Client: The target is MarA, the multiple antibiotic resistance protein from Serratia: MSYQHSIVVELVNLIEMNIQHDLSIEKLSDLSGYSKWHLQRMFQRYTGMKIATYIRNRRLSKSAVMLKQSDLKVLEVATAIGFSSQQAFSRAFQRFFGESPKDFRTSQEWDFSKHLPPFLIQNPSAYHFIEMPKNIYLLKGYKFFLYHSMNASSSGGEERQKYGSRTGKNTDTSMRTVKLASSGWEVTLSKGYYETRNLTLIRGQYLLFEFNGRLNEYLVFFDSIYDAYLPLLGVRIRNGFLIELHKEKNFQYAEINVKVLIYIGKS

The starting design is a 78-residue minibinder: NSSFIRDLRITFYIIEKHLKKNPGGSEENIKALQILIKAFMEELEDPDLSEEDRELIEEYVMLALYFLFEALERQKEN

Co-folded model of the target and the binder:
């Protein structure tokens, strides 16, 4: 791995972690400690794209996923990806995707042909389409954690790591539901089946990802689900949240085993 | 801490060992896991459970769910 490759990887990560903030070549230069010219030259040589173009297209691509995968209002989407107004967002979105944000959301077609995924993604260990044969009714106590970042791999990932280390005394397993919200990710820890109804594992078809690796790699993989794999596979989250099943963690090495489950509809 | 809770731990230990020795996606394993999950959920409805026993049963439900999805994955491979 070359020295320039390492710098570009770091720069891409900085961009993705800060996608909702005012990012300029000046800011990235300050954060990385490299000159503006050096960053732009290395980034363009390695990626084939200017930094400003990458940021703009990534923001618009992320907004397209948010429009398809959530019930967030168009203004909330615009704010989440760093636009100062809904009007500015709508014009940029229409220029890039060829239709308004509202029309894109309601279209039955999955036209992600203009979609720019993150330059670096984390692959799952495996994925499968599976059939859940029966409903499983789950009741849980309420704990809500809101990550104040649009990316799980950003500073908000510390909250997921903190609660991801809370495993059972006997089985070292836990379950979470994760939902996209306007200010980041809403995570609910599933700890009980004795409260009033709050969660049901619905009979039907699921997309299941397996991940075995380090926690920081998992957080990048989680972002890759939304930003790359769902568009690639043409998959919509039909019940509005993902389920994470964690098992056998080694916190000394930050190793995790996770199954990510996405309800995609009836058979 | 009743003899029921002790029996539950022993029962799940036996089931876990069976699933590890027979890691297939067979319909029998999937059905057994669903029955087990349902039985654990019924036990969680007991308002007199201690907090410790409740946490134990909840942990076993999570583990059973993990193995259920493992079995469903394997069924797709067969």
């Amino acid at each position: 791995m070359s020295y320039q490759h390492s710098i570009v990887v770091e720069l891409v990560n900085l961009i993705e972690m800060n996608i909702q903030h005012d990012l300029s070549i000046e800011k990235l230069s300050d954060l990385s400690g490299y000159s503006k010219w050096h960053l732009q030259r290395m980034f363009q040589r390695y990626t084939g794209m200017k930094i400003a173009t990458y940021i703009r297209n990534r923001r618009l691509s992320k907004s397209a996923v948010m429009l398809k995968q959530s019930d967030l209002k168009v203004l909330e989407v615009a704010t989440a990806i760093g636009f100062s107004s809904q009007q500015a967002f709508s014009r940029a979105f229409q220029r890039f995707f060829g239709e308004s944000p509202k029309d894109f959301r309601t279209s039955q077609e999955w036209d992600f042909s203009k979609h720019l995924p993150p330059f670096l993604i984390q692959n799952p260990s495996a994925y499968h389409f599976i059939e859940m044969p029966k409903n499983i009714y789950l009741l849980k106590g309420y704990k809500f954690f809101l990550y104040h970042s649009m990316n799980a791999s950003s500073s908000g990932g510390e909250e997921r790591q903190k609660y991801g280390s809370r495993t059972g005394k006997n089985t070292d397993t836990s379950m979470r539901t994760v939902k996209l919200a306007s200010s980041g990710w809403e995570v609910t820890l599933s700890k009980g089946y004795y409260e009033t109804r709050n969660l049901t594992l619905i009979r039907g078809q699921y997309l299941l990802f397996e991940f075995n690796g380090r926690l920081n790699e998992y957080l990048v993989f989680f972002d890759s689900i939304y930003d790359a794999y769902l568009p690639l596979l043409g998959v919509r989250i039909r019940n509005g949240f993902l389920i994470e099943l964690h098992k056998e963690k080694n916190f000394q090495y930050a190793e995790i085993n996770v199954k990510v489950l996405i309800y995609i509809g009836k058979s | 801490n009743s003899s029921f809770i002790r029996d539950l731990r022993i029962t799940f230990y036996i089931i876990e060992k069976h699933l590890k020795k027979n890691p297939g996606g067979s319909e029998e394993n999937i059905k057994a896991l669903q029955i087990l999950i349902k039985a654990f959920m019924e036990e969680l409805e007991d308002p007199d459970l201690s907090e410790e026993d409740r946490e134990l049963i909840e942990e076993y439900v999570m583990l059973a769910l993990y193995f259920l999805f493992e079995a469903l994955e394997r069924q797709k491979e067969n």

Where does it sit?

Consultant: All structures and outcomes here are computed, so they forecast binding rather than measure it. The binder's third helix lies across target strands bearing I130, M132, L201, L208, L245, K259 and L261, and reaches loops around N170 and K191. Its second helix approaches K134 and I136. Every residue I mention above 100 belongs to the target, and the rest to the binder.

Client: What does Y66→W do, in the third helix?

Consultant: The modelled interface improves. Tyrosine contacts target K247 and K259 and hydrogen-bonds to N257. Tryptophan loses that bond but keeps those neighbours and adds L245 and H246, so broader coverage probably outweighs the loss. This becomes the running best.

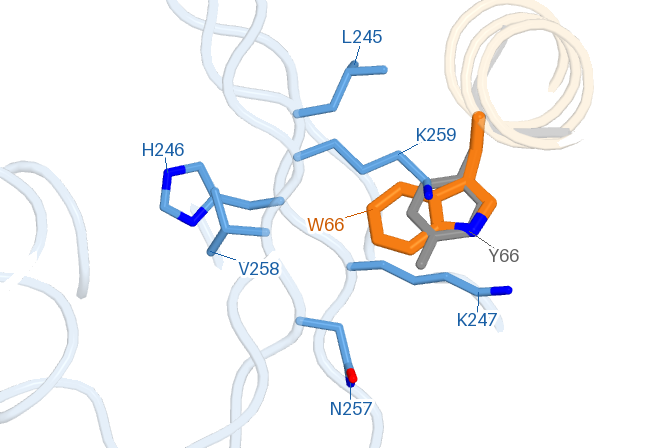
Y66→W beside target L245, H246, K247, N257 and K259, with the old side chain gray, the new one orange and target residues blue. Each close-up shows one of several predicted models, with close polar atoms joined by dashes; the text goes by what most predictions agree on, which may be fewer bonds.

Client: And L65→T next door?

Consultant: Computed binding goes down sharply. Leucine rests against target L138, while the threonine design has no reliable placement. A shorter, more polar side chain likely suits this hydrophobic patch poorly. L65 stays.

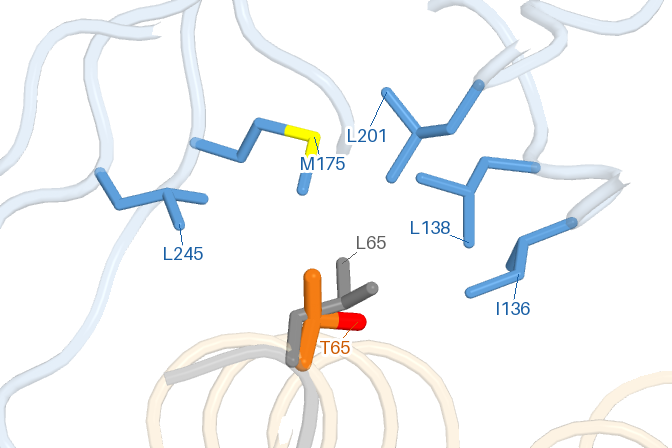
L65→T with target I136, L138, M175, L201 and L245.

Client: What about L63→Y, in the same helix?

Consultant: Predicted binding is essentially unchanged. Leucine touches target T171, whereas tyrosine meets D172 and hydrogen-bonds to it. That looks like an even trade, and the running best keeps leucine.

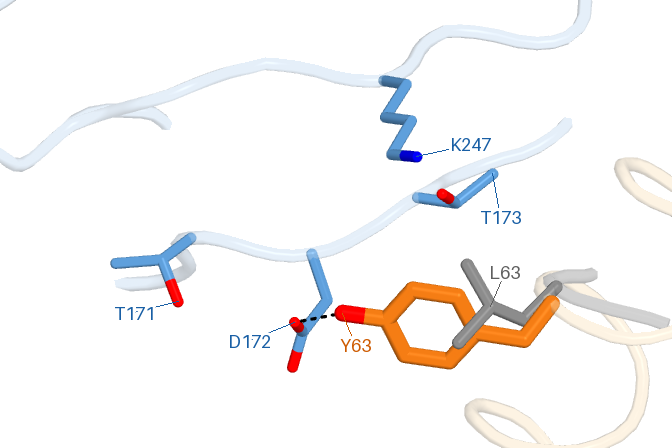
L63→Y near target T171, D172 and T173.

Client: Suppose I37→W in the second helix comes with L63→N?

Consultant: The pair is expected to hurt and is dropped. Beforehand, I37 grazes target I136 and L138, and L63 meets T171. Afterwards the pose is uncertain. Added bulk at 37 or lost hydrophobic contact at 63 could be responsible.

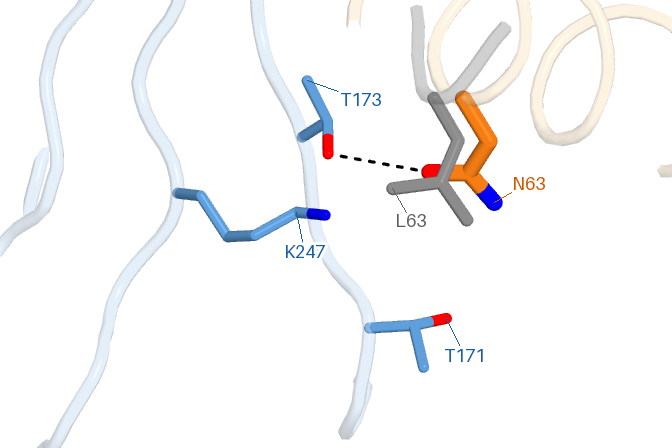
L63→N with target T171, T173 and K247.

Client: How do E58→Q and E59→S fare, earlier in the third helix?

Consultant: Predicted binding is weaker, so neither is kept. E58 only brushes target K191, and glutamine gains a hydrogen bond to the G192 backbone. However, E59 lies against T171, while serine hardly reaches it or N170, and binder L63 loses T171 too. A looser hold on that loop may be the cost, though the substitutions cannot be judged separately.

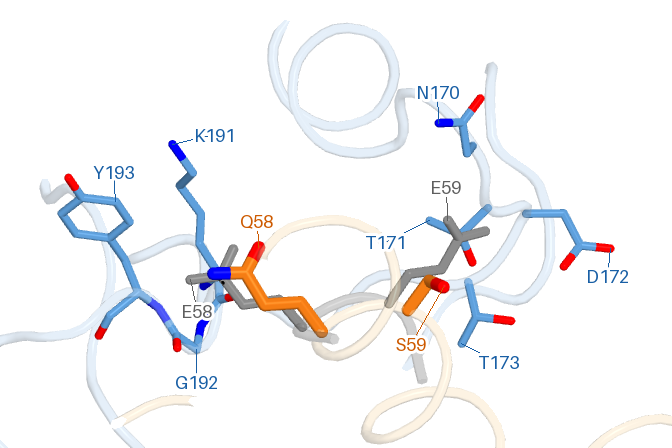
E58→Q and E59→S near target N170, T171, K191 and G192.

Client: What happens with F69→N, further along?

Consultant: The modelled interface deteriorates badly, leaving no dependable pose. Phenylalanine sits among target M132, L201, L208, L245, K259 and L261. A polar amide would probably shed water there without finding good hydrogen-bond partners. The running best stands.

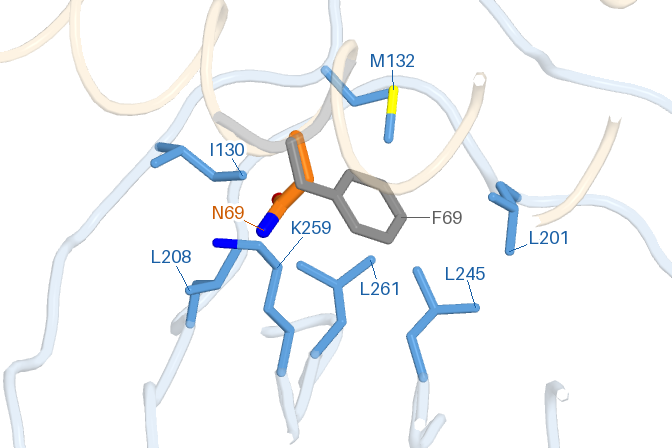
F69→N, laid onto the earlier design's pose, among target M132, L201, L208, L245 and L261.

Client: And K76→A, near the binder's end?

Consultant: Computed binding goes up, making this the running best. Lysine contacts target F129 and I130 and hydrogen-bonds to the F129 backbone. Alanine merely skims them and H128, but binder F69 gains I130 and E77 gains H128. Removing the long side chain may let its neighbours settle better.

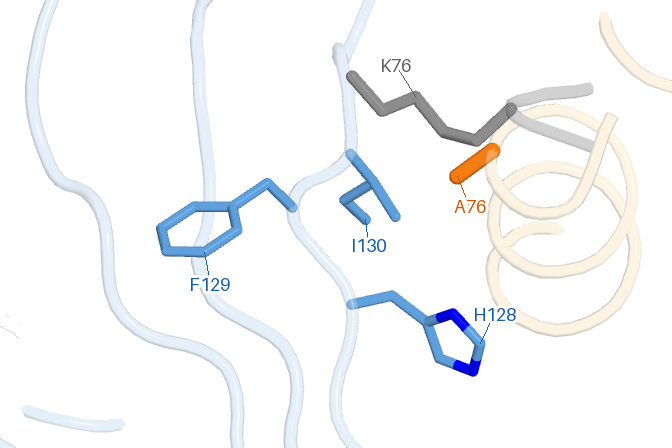
K76→A beside target H128, F129 and I130.

Client: What of E58→N together with M62→I, one turn apart?

Consultant: They are expected to help, and both are carried forward. Where glutamate touches target G192, asparagine also reaches K191 and hydrogen-bonds to S190. Isoleucine keeps methionine's contacts with T173 and M175 and adds S174. A short amide and a branched hydrophobe plausibly fit this edge well, but neither can take sole credit.

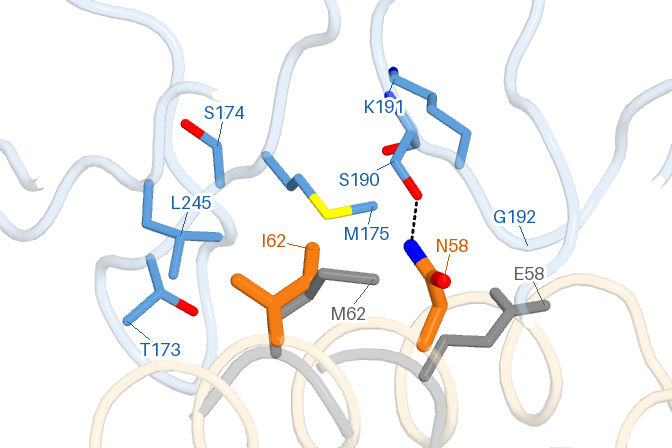
E58→N and M62→I with target T173, S174, M175, S190, K191 and G192.

Client: In the second helix, what does Q34→M do?

Consultant: Computed binding holds steady. Glutamine grazes target P133 and K134, while methionine rests against both and I136. Meanwhile binder E59 loses hydrogen bonds to N170 and T171, perhaps cancelling the gain. Q34 remains.

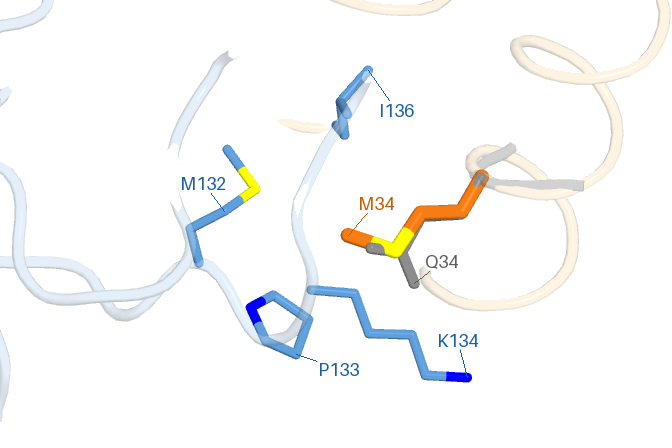
Q34→M near target P133, K134 and I136.

Client: And Q34→Y?

Consultant: The modelled interface is about the same, so glutamine stays. Tyrosine reaches the same target residues as methionine and hydrogen-bonds to the K134 backbone, but binder N58 loses its bond to S190. Closer contact here seems to be offset elsewhere.

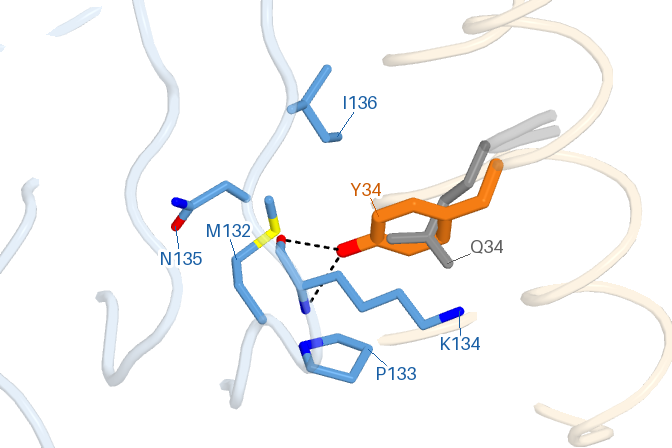
Q34→Y near target P133, K134 and I136.

Client: How about I37→V with E73→F, late in the third helix?

Consultant: Predicted binding hardly moves. Either residue at 37 only brushes target I136. Phenylalanine at 73 keeps H128, L208 and E210, adds A126 and Y127, and removes the like-charge pairing with E210. It also forfeits the salt bridge to K259, which may even things out. Neither substitution is kept.

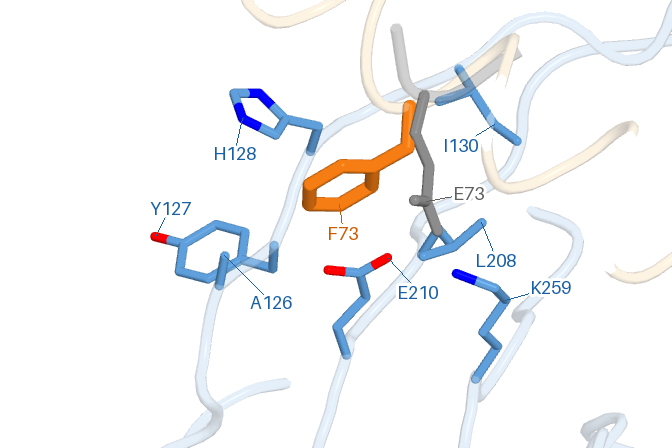
E73→F with target A126, Y127, H128, L208, E210 and K259.

Client: What does L63→Y do on the present running best?

Consultant: It is expected to make little difference. Tyrosine retains leucine's contact with target T171 and adds T173, while binder E59 loses its hold on T171. This again looks like a trade, and leucine stays.

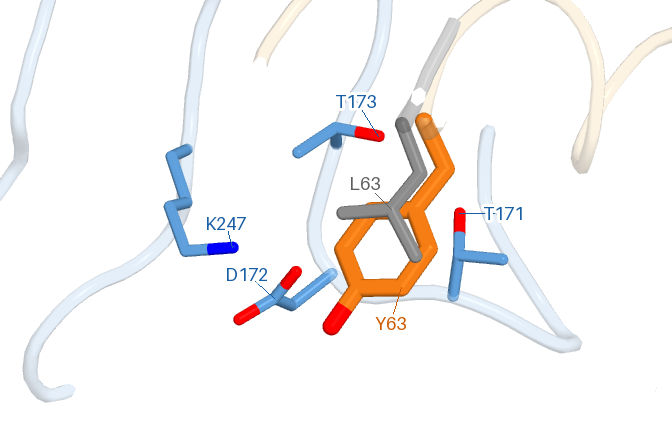
L63→Y beside target T171, T173 and K247.

Client: And A76→P?

Consultant: Predicted binding is weaker. Alanine's light contact with target F129 and I130 disappears, and binder E77 loses H128. Proline lacks the backbone hydrogen a helix uses, so it may distort this end. Alanine is retained.

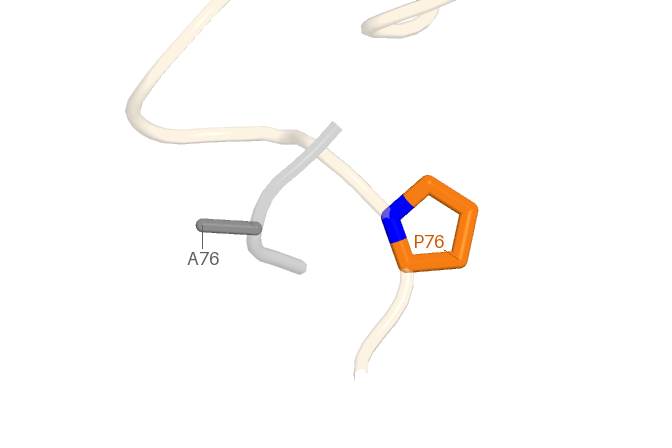
A76→P, with the old binder laid onto the new pose and no target residue close enough to be drawn.

Client: What about E70→W, in the same helix?

Consultant: Computed binding stays level. Glutamate forms a salt bridge with target K259, which tryptophan scarcely touches. That bridge appears dispensable, possibly because binder E73 also pairs with K259. The running best keeps E70.

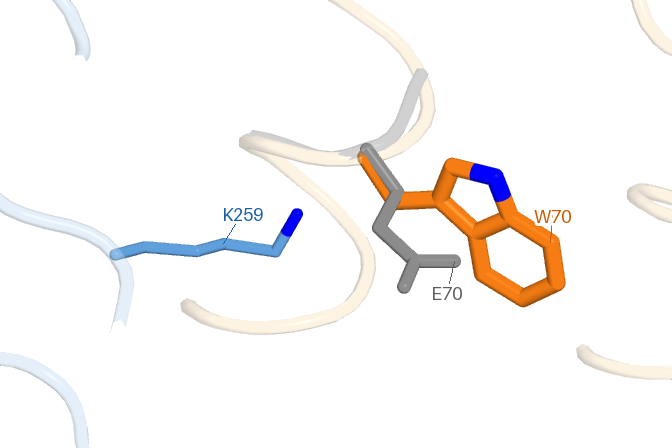
E70→W beside target K259.

Client: And R54→K, early in that helix, with F69→L?

Consultant: The modelled interface improves, and both are kept. Lysine retains arginine's contact with target Y193 but loses G192, while binder E55 gains a salt bridge to K191 and M41 gains Y137. Leucine keeps L208, L245 and L261, adds K259, and gives up I130, M132 and L201. The contacts do not reveal which substitution helps, but position 69 evidently can do without an aromatic ring.

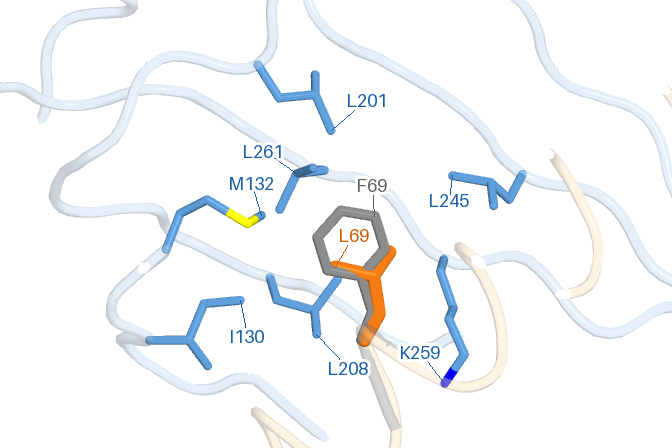
F69→L among target I130, M132, L201, L208, L245, K259 and L261.

Client: Which design is best overall?

Consultant: That last one, with R54→K, E58→N, M62→I, Y66→W, F69→L and K76→A. Its predicted binding is far stronger than the starting design's, and its interface is modelled with confidence.

Its sequence is: NSSFIRDLRITFYIIEKHLKKNPGGSEENIKALQILIKAFMEELEDPDLSEEDKELINEYVILALWFLLEALERQAEN

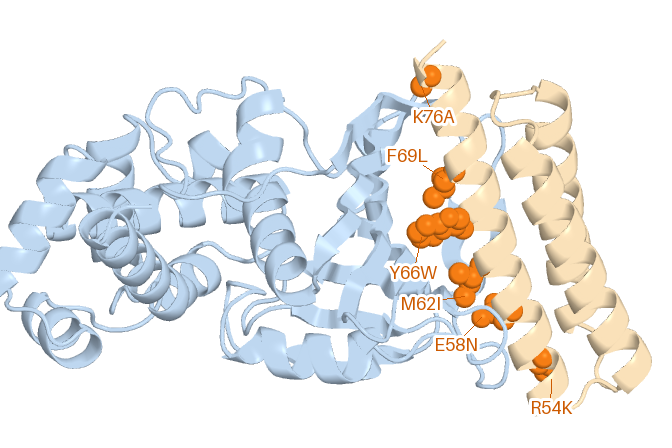
The final complex, with the target pale blue, the binder pale orange and side chains that differ from the start as orange spheres.

Client: So what does this target want from a binder?

Consultant: The predictions favor a helix with a hydrophobic centre: leucine at 65, leucine or phenylalanine at 69 facing target L208, L245 and L261, and tryptophan at 66 spanning L245, K247 and K259. Toward the loops, they favor N58 bonding to S190 and I62 against M175, though only as a pair, with E59 kept beside N170 and T171. Lysine at 54 is supported only alongside L69. At 76, alanine does better than lysine.

Positions 34, 63, 70 and 73 accept the larger side chains tried without a net gain. The predictions argue against small polar residues at 65 or 69, proline at 76, and the combinations W37 with N63 and Q58 with S59. An extra hydrogen bond alone does not reliably strengthen computed binding.